Q: The target is the bacterial XisI protein: MDTLDGYRQVIRAVLNPYTQLAYANVDVRNLAAFDADTDQYVILSEGWNGQRHHHGCLIHIEIRNGKVWIQRDGTEDGIATELVAAGISETDIVLGFQEPSVRPHTGFAVA

The starting binder is this nanobody: QLQLVESGGGLVQAGGSLRLSCTASGFSALMGWFRQGPGKEREFVASIITPTGLTYYADSVKGRFTISRDNAKNTLYLQMNSLKSEDTAVYYCAAGENIRIRLISRASLFDYWGKGTRVTVSS

Folding the sequences together gives this model.
Amino acid sequence: MDTLDGYRQVIRAVLNPYTQLAYANVDVRNLAAFDADTDQYVILSEGWNGQRHHHGCLIHIEIRNGKVWIQRDGTEDGIATELVAAGISETDIVLGFQEPSVRPHTGFAVA
Amino acid sequence: QLQLVESGGGLVQAGGSLRLSCTASGFSALMGWFRQGPGKEREFVASIITPTGLTYYADSVKGRFTISRDNAKNTLYLQMNSLKSEDTAVYYCAAGENIRIRLISRASLFDYWGKGTRVTVSS
């Protein structure tokens, strides 16, 4: 298994548990949309809080130019921590939700 | 269903070494070893994130045990060195589909289990 195939497997394994989350007092669930052909890995949140429709992206990860880009991270503890703890190198992760001028100060890759 | 078959257990003197093997019928992102000693609860020993090779160990075995995997053979190993009487247990191979780092040592993260192989460490 080459490095990026390993990263794809880790991304799926780290993101899948978010589809199992239960939300108290609301009718909301998380759904996975993973496409290895385009390297797009998305967790969507969808449902109802009373009469209010809830719909949004909880997590968006993509592989771009050989690196793991975190484009959206709606988690409290940070999805980057989970990826590093599963063996994805910090130098292969880009916090894509951060402005480029901030990225050199994060300890992750700039691009 | 993923099937796991352990082997390599036996009787060994304290200070000795033993290598356990576990053959898996398919891929799993998380594999590990647990053990259950006489009159004790099942406890975590070691795990490996199979796509990256990253490993985790219980404090009681760090520096003495090494977990590894042969991806070509779908085989997980546990090299146990400097064995102590406290290491006497049935050792279980386990596998899981999900990675939750805060739960990496928890049995609930592992969906598939072998039948176990017995290790006895005599003084």

A: The structures and binding effects described here are plausible, but they are predictions, not measurements.

Q: Numbering each chain sequentially, what does L to K at binder position 54, in CDR2, do?

A: Predicted affinity is much higher, and this variant becomes the running best. Leucine lies against target A85, A86 and G87, while lysine keeps only A86 and G87. Its positive charge may suit the end of this target helix, though the contacts alone don't explain the gain.

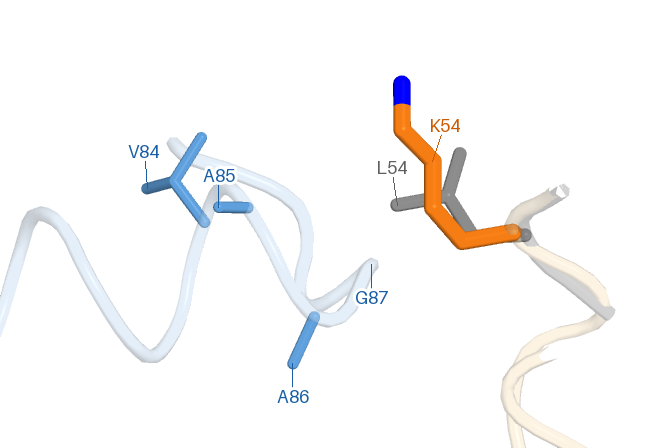
L to K at position 54 near target V84 through G87, with the old side chain gray, the new one orange and target residues blue. The close-ups each come from a single predicted structure, whose polar contacts are dashed; the description keeps to bonds found in a majority of the models.

Q: What about R to G at position 102, in CDR3?

A: That mutation is expected to reduce affinity, so arginine stays. Its salt bridge to target D77 disappears, and glycine only grazes target E82. The lost charge pairing and a floppier loop could both contribute.

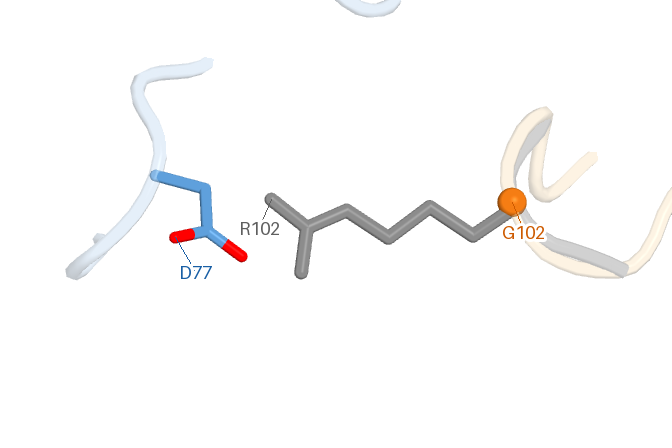
R to G at position 102, with target D77.

Q: And I to H at position 49, in CDR2?

A: This is expected to be a much weaker binder than the running best. Isoleucine rests against target A86, a natural nonpolar partner. The histidine variant cannot be placed reliably on the target, so its contacts offer no explanation.

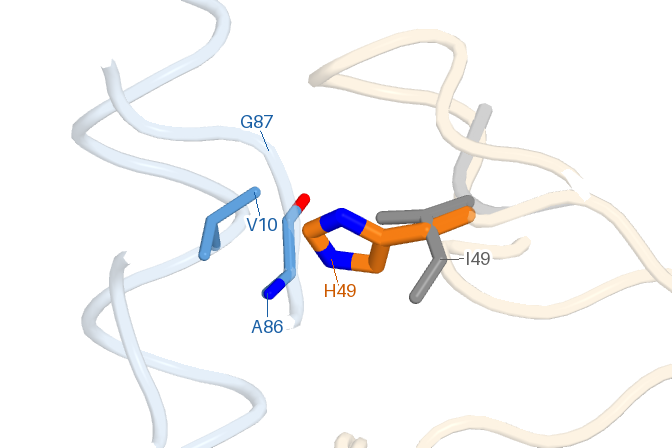
I to H at position 49, laid onto the earlier design's pose near target V10, A86 and G87.

Q: How does Y to I at position 56 fare?

A: It is computed to be unfavorable. Tyrosine, at the edge of CDR2, hydrogen bonds to the backbone of target A85. Isoleucine's side chain cannot make that bond and finds no lasting contact, which probably accounts for the loss.

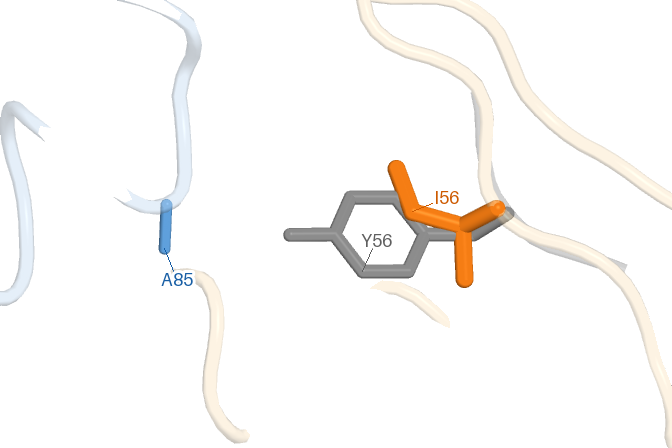
Y to I at position 56, with target A85.

Q: What happens with N to L at position 98, in CDR3?

A: Predicted affinity is far lower, and asparagine stays. It sits against target P17, whereas the leucine variant has no dependable modelled placement, leaving the cause uncertain.

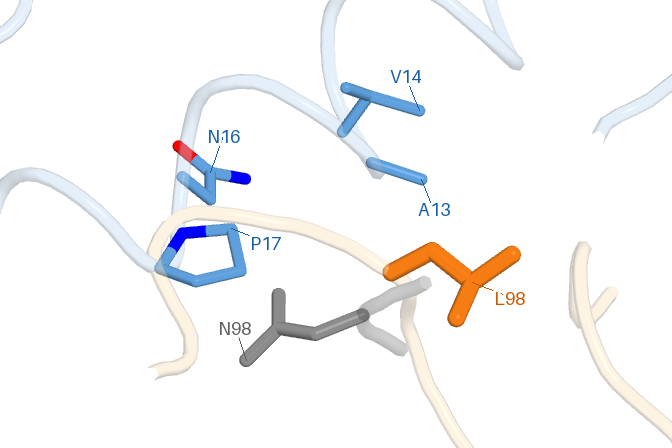
N to L at position 98, laid onto the earlier design's pose near target A13, V14, N16 and P17.

Q: Back at position 54, what does K to R do?

A: Predicted affinity is about the same, so the running best keeps lysine. Both residues touch target A86 and G87, and binder I101 adds contact with A86. Either long, positive side chain seems to serve here.

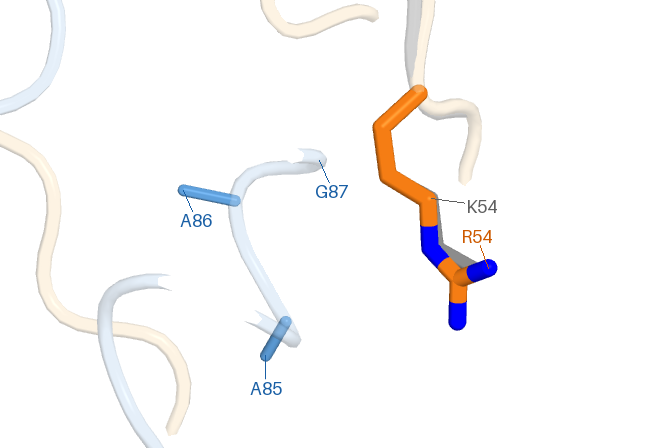
K to R at position 54, beside target A85, A86 and G87.

Q: And N to Q at position 98?

A: The modelled interface deteriorates. Glutamine keeps the amide and still meets target P17, so the contacts don't show why. Its extra length may place the amide less comfortably.

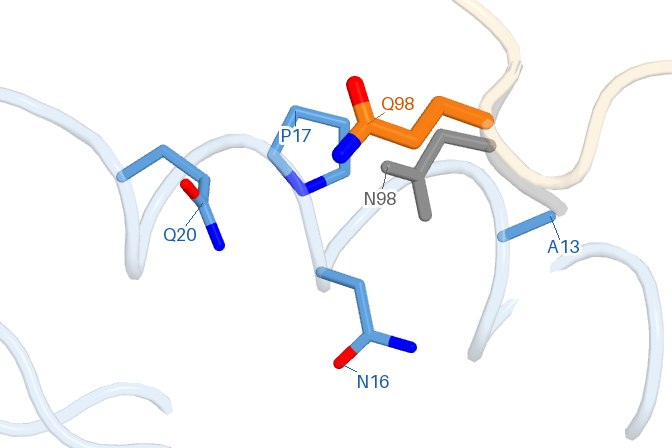
N to Q at position 98, near target A13, N16, P17 and Q20.

Q: What comes of P to Q at position 51, in CDR2?

A: It is expected to reduce affinity sharply. Proline fits against G6, Q9 and V10 on a target helix. Glutamine trades V10 for target M1, while binder I101 loses its backbone hydrogen bond and packing with target E82 and picks up A86. Proline's compact, rigid ring may help seat the binder.

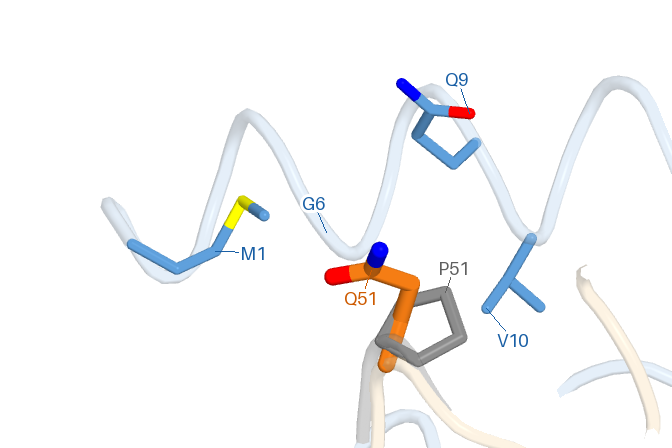
P to Q at position 51, with target M1, G6, Q9 and V10.

Q: How does R to K at position 102 compare?

A: Expected affinity hardly moves, and arginine is retained. Lysine preserves the salt bridge to target D77 that glycine lacks, suggesting either positive residue will do. Binder I101 again exchanges its target E82 contacts for A86, so that shift need not be costly.

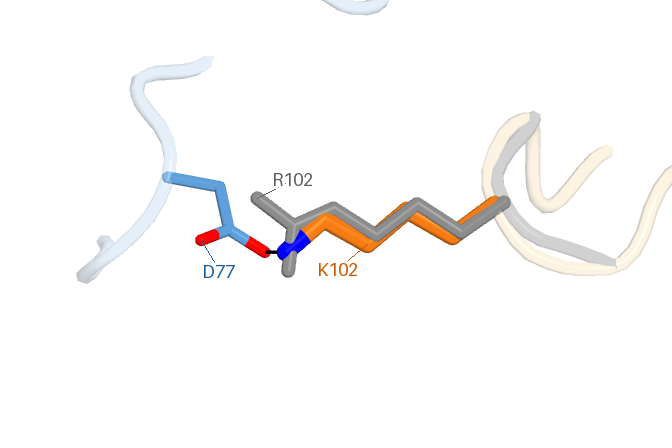
R to K at position 102, with target D77.

Q: What about I to W at position 99, in CDR3?

A: The modelled interface deteriorates badly. Isoleucine nestles among target A13, V14 and A86, and its backbone hydrogen bonds to that of A13. Tryptophan still touches A13 and A86 but loses V14 and the bond, probably because its bulk holds the backbones apart.

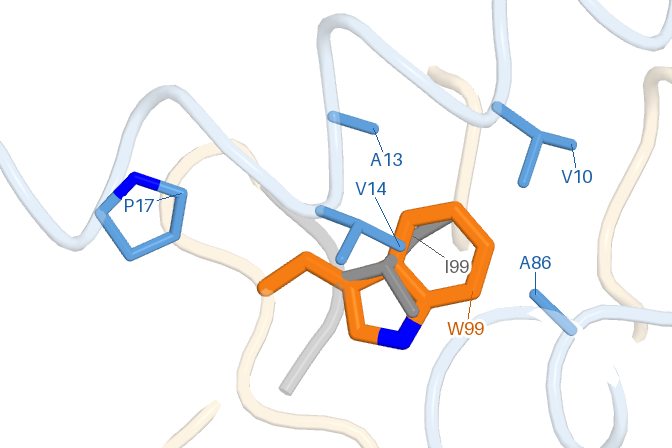
I to W at position 99, among target V10, A13, V14, P17 and A86.

Q: And I to M at position 101, in the same loop?

A: This is computed to be roughly neutral, so isoleucine stays. Methionine keeps the backbone hydrogen bond to target E82 and the packing against E82 and A85. Binder R100 gains a salt bridge to E82, with no evident net benefit.

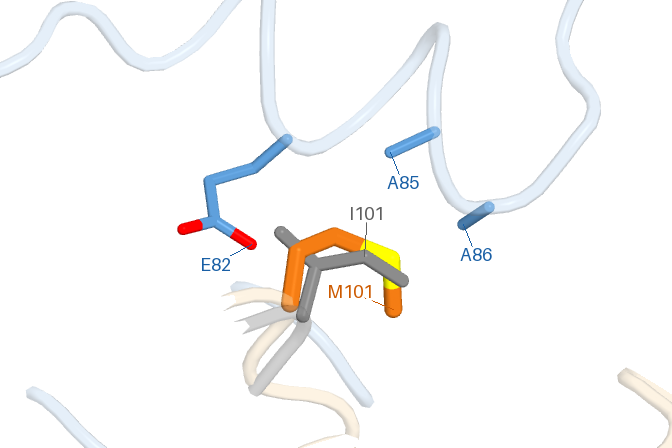
I to M at position 101, beside target E82, A85 and A86.

Q: What does I to N at position 101 give?

A: A much weaker binder is expected. The backbone bond to target E82 and contact with A85 survive, but packing against E82 goes, and binder K54 loses target A86. Since methionine is tolerated, this position appears to need a sizable nonpolar side chain.

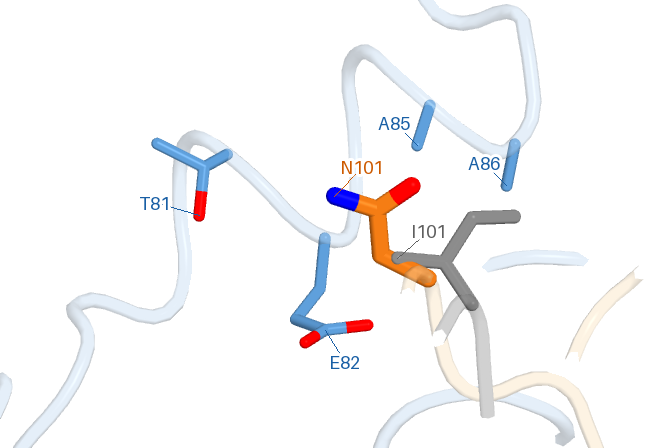
I to N at position 101, near target T81, E82, A85 and A86.

Q: How does the trial of A to V at position 29, in CDR1, turn out?

A: The modelled interface improves, and V29 joins K54 in the running best. Alanine only brushes target A13, while valine lies against both Q9 and A13. Its added methyl groups probably fill space beside that helix.

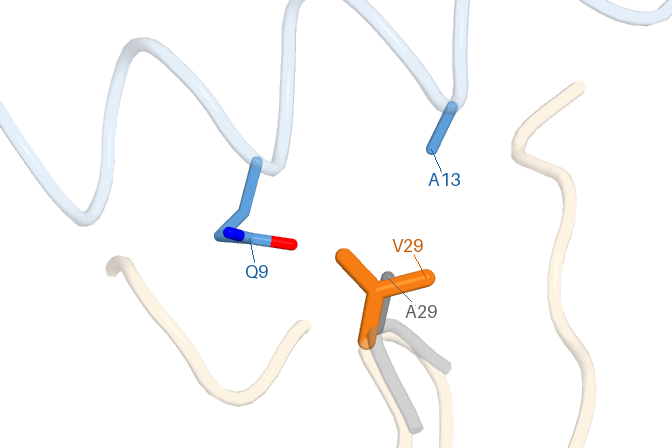
A to V at position 29, with target Q9 and A13.

Q: What about N to E at position 98?

A: Predicted affinity is essentially unchanged, and asparagine remains. Glutamate also rests on target P17, and binder I99 gains contact with target V10. Glutamate is about as long as glutamine, so length alone cannot explain this position's preferences.

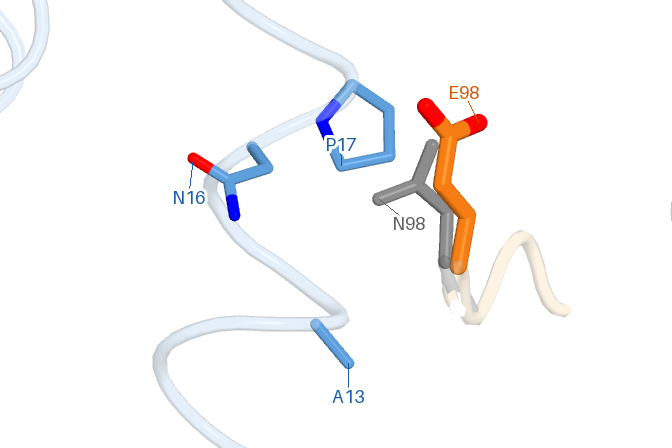
N to E at position 98, near target A13, N16 and P17.

Q: And R to I at position 100, in CDR3?

A: This mutation is expected to enhance affinity and is carried into the running best. Both residues contact target P17, whose nonpolar ring may suit isoleucine better. Neighbors shift too, which blurs the cause: binder I99 trades target A86 for V10, binder I101 stops packing against target E82, and binder R102 loses its salt bridge to target D77.

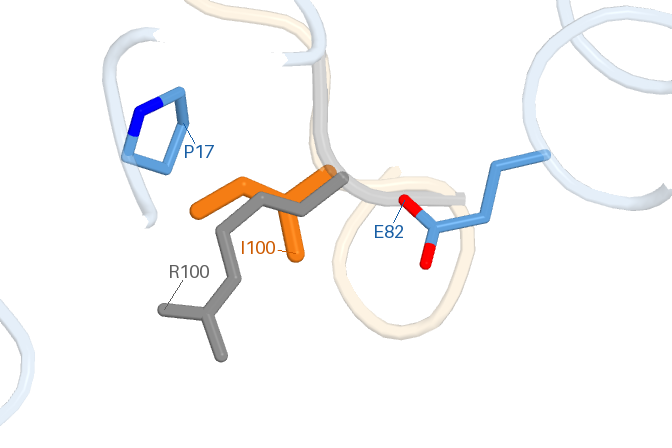
R to I at position 100, with target P17 and E82.

Q: What happens with T to Y at position 52, in CDR2?

A: It is computed to be strongly unfavorable, so threonine stays. Threonine touches target Y7 and G87 and hydrogen bonds to the backbone of A86. Tyrosine bonds instead to the target backbone at T3 and Y7 and adds contact with G6 and V10. Binder K54 loses target A86, and binder I99 swaps target V10 for A86. The large ring may disturb the fit around A86 more than its new contacts repay.

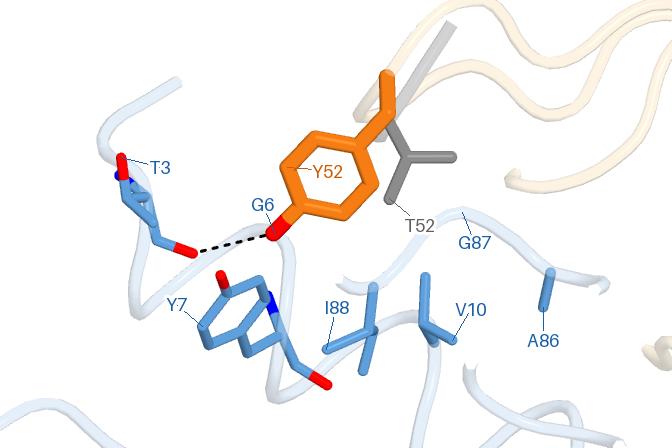
T to Y at position 52, among target T3, G6, Y7, V10, A86, G87 and I88.

Q: Which design ranks best overall?

A: The one combining L to K at position 54, A to V at position 29 and R to I at position 100. Its predicted affinity is far higher than the starting binder's, and its interface is modelled with confidence.

Its sequence is: QLQLVESGGGLVQAGGSLRLSCTASGFSVLMGWFRQGPGKEREFVASIITPTGKTYYADSVKGRFTISRDNAKNTLYLQMNSLKSEDTAVYYCAAGENIIIRLISRASLFDYWGKGTRVTVSS

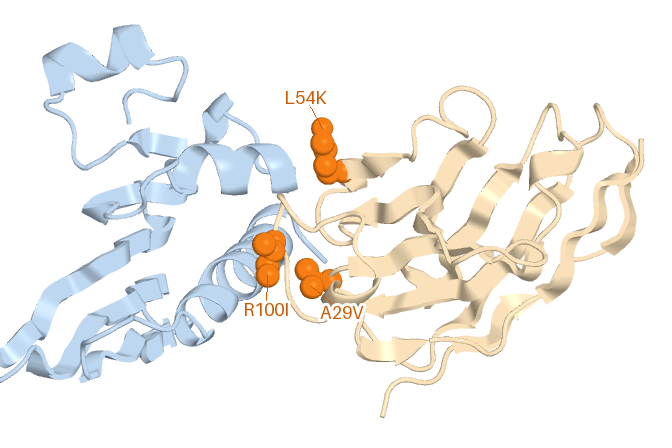
The whole final complex, with the target pale blue, the binder pale orange and side chains that differ from the start as orange spheres.

Q: So what does this target want from a binder?

A: The predictions favor closely fitting nonpolar side chains along the target helix from G6 to P17, supplied by binder F27, V29, P51, I99 and I100. Binder position 98, also beside P17, does best with asparagine or glutamate.

Around target A85 through G87, they favor isoleucine at binder position 49, isoleucine or methionine at 101, and lysine or arginine at 54, with binder T52 and Y56 hydrogen bonding to the target backbone. Arginine or lysine is preferred to glycine at binder position 102, although the best design does without that salt bridge.

In the binder, the predictions argue against large rings at 52 and 99, histidine at 49, glutamine at 51, isoleucine at 56, leucine or glutamine at 98, and asparagine at 101. A little added bulk can help where there is room, but not when it costs a hydrogen bond to the target backbone.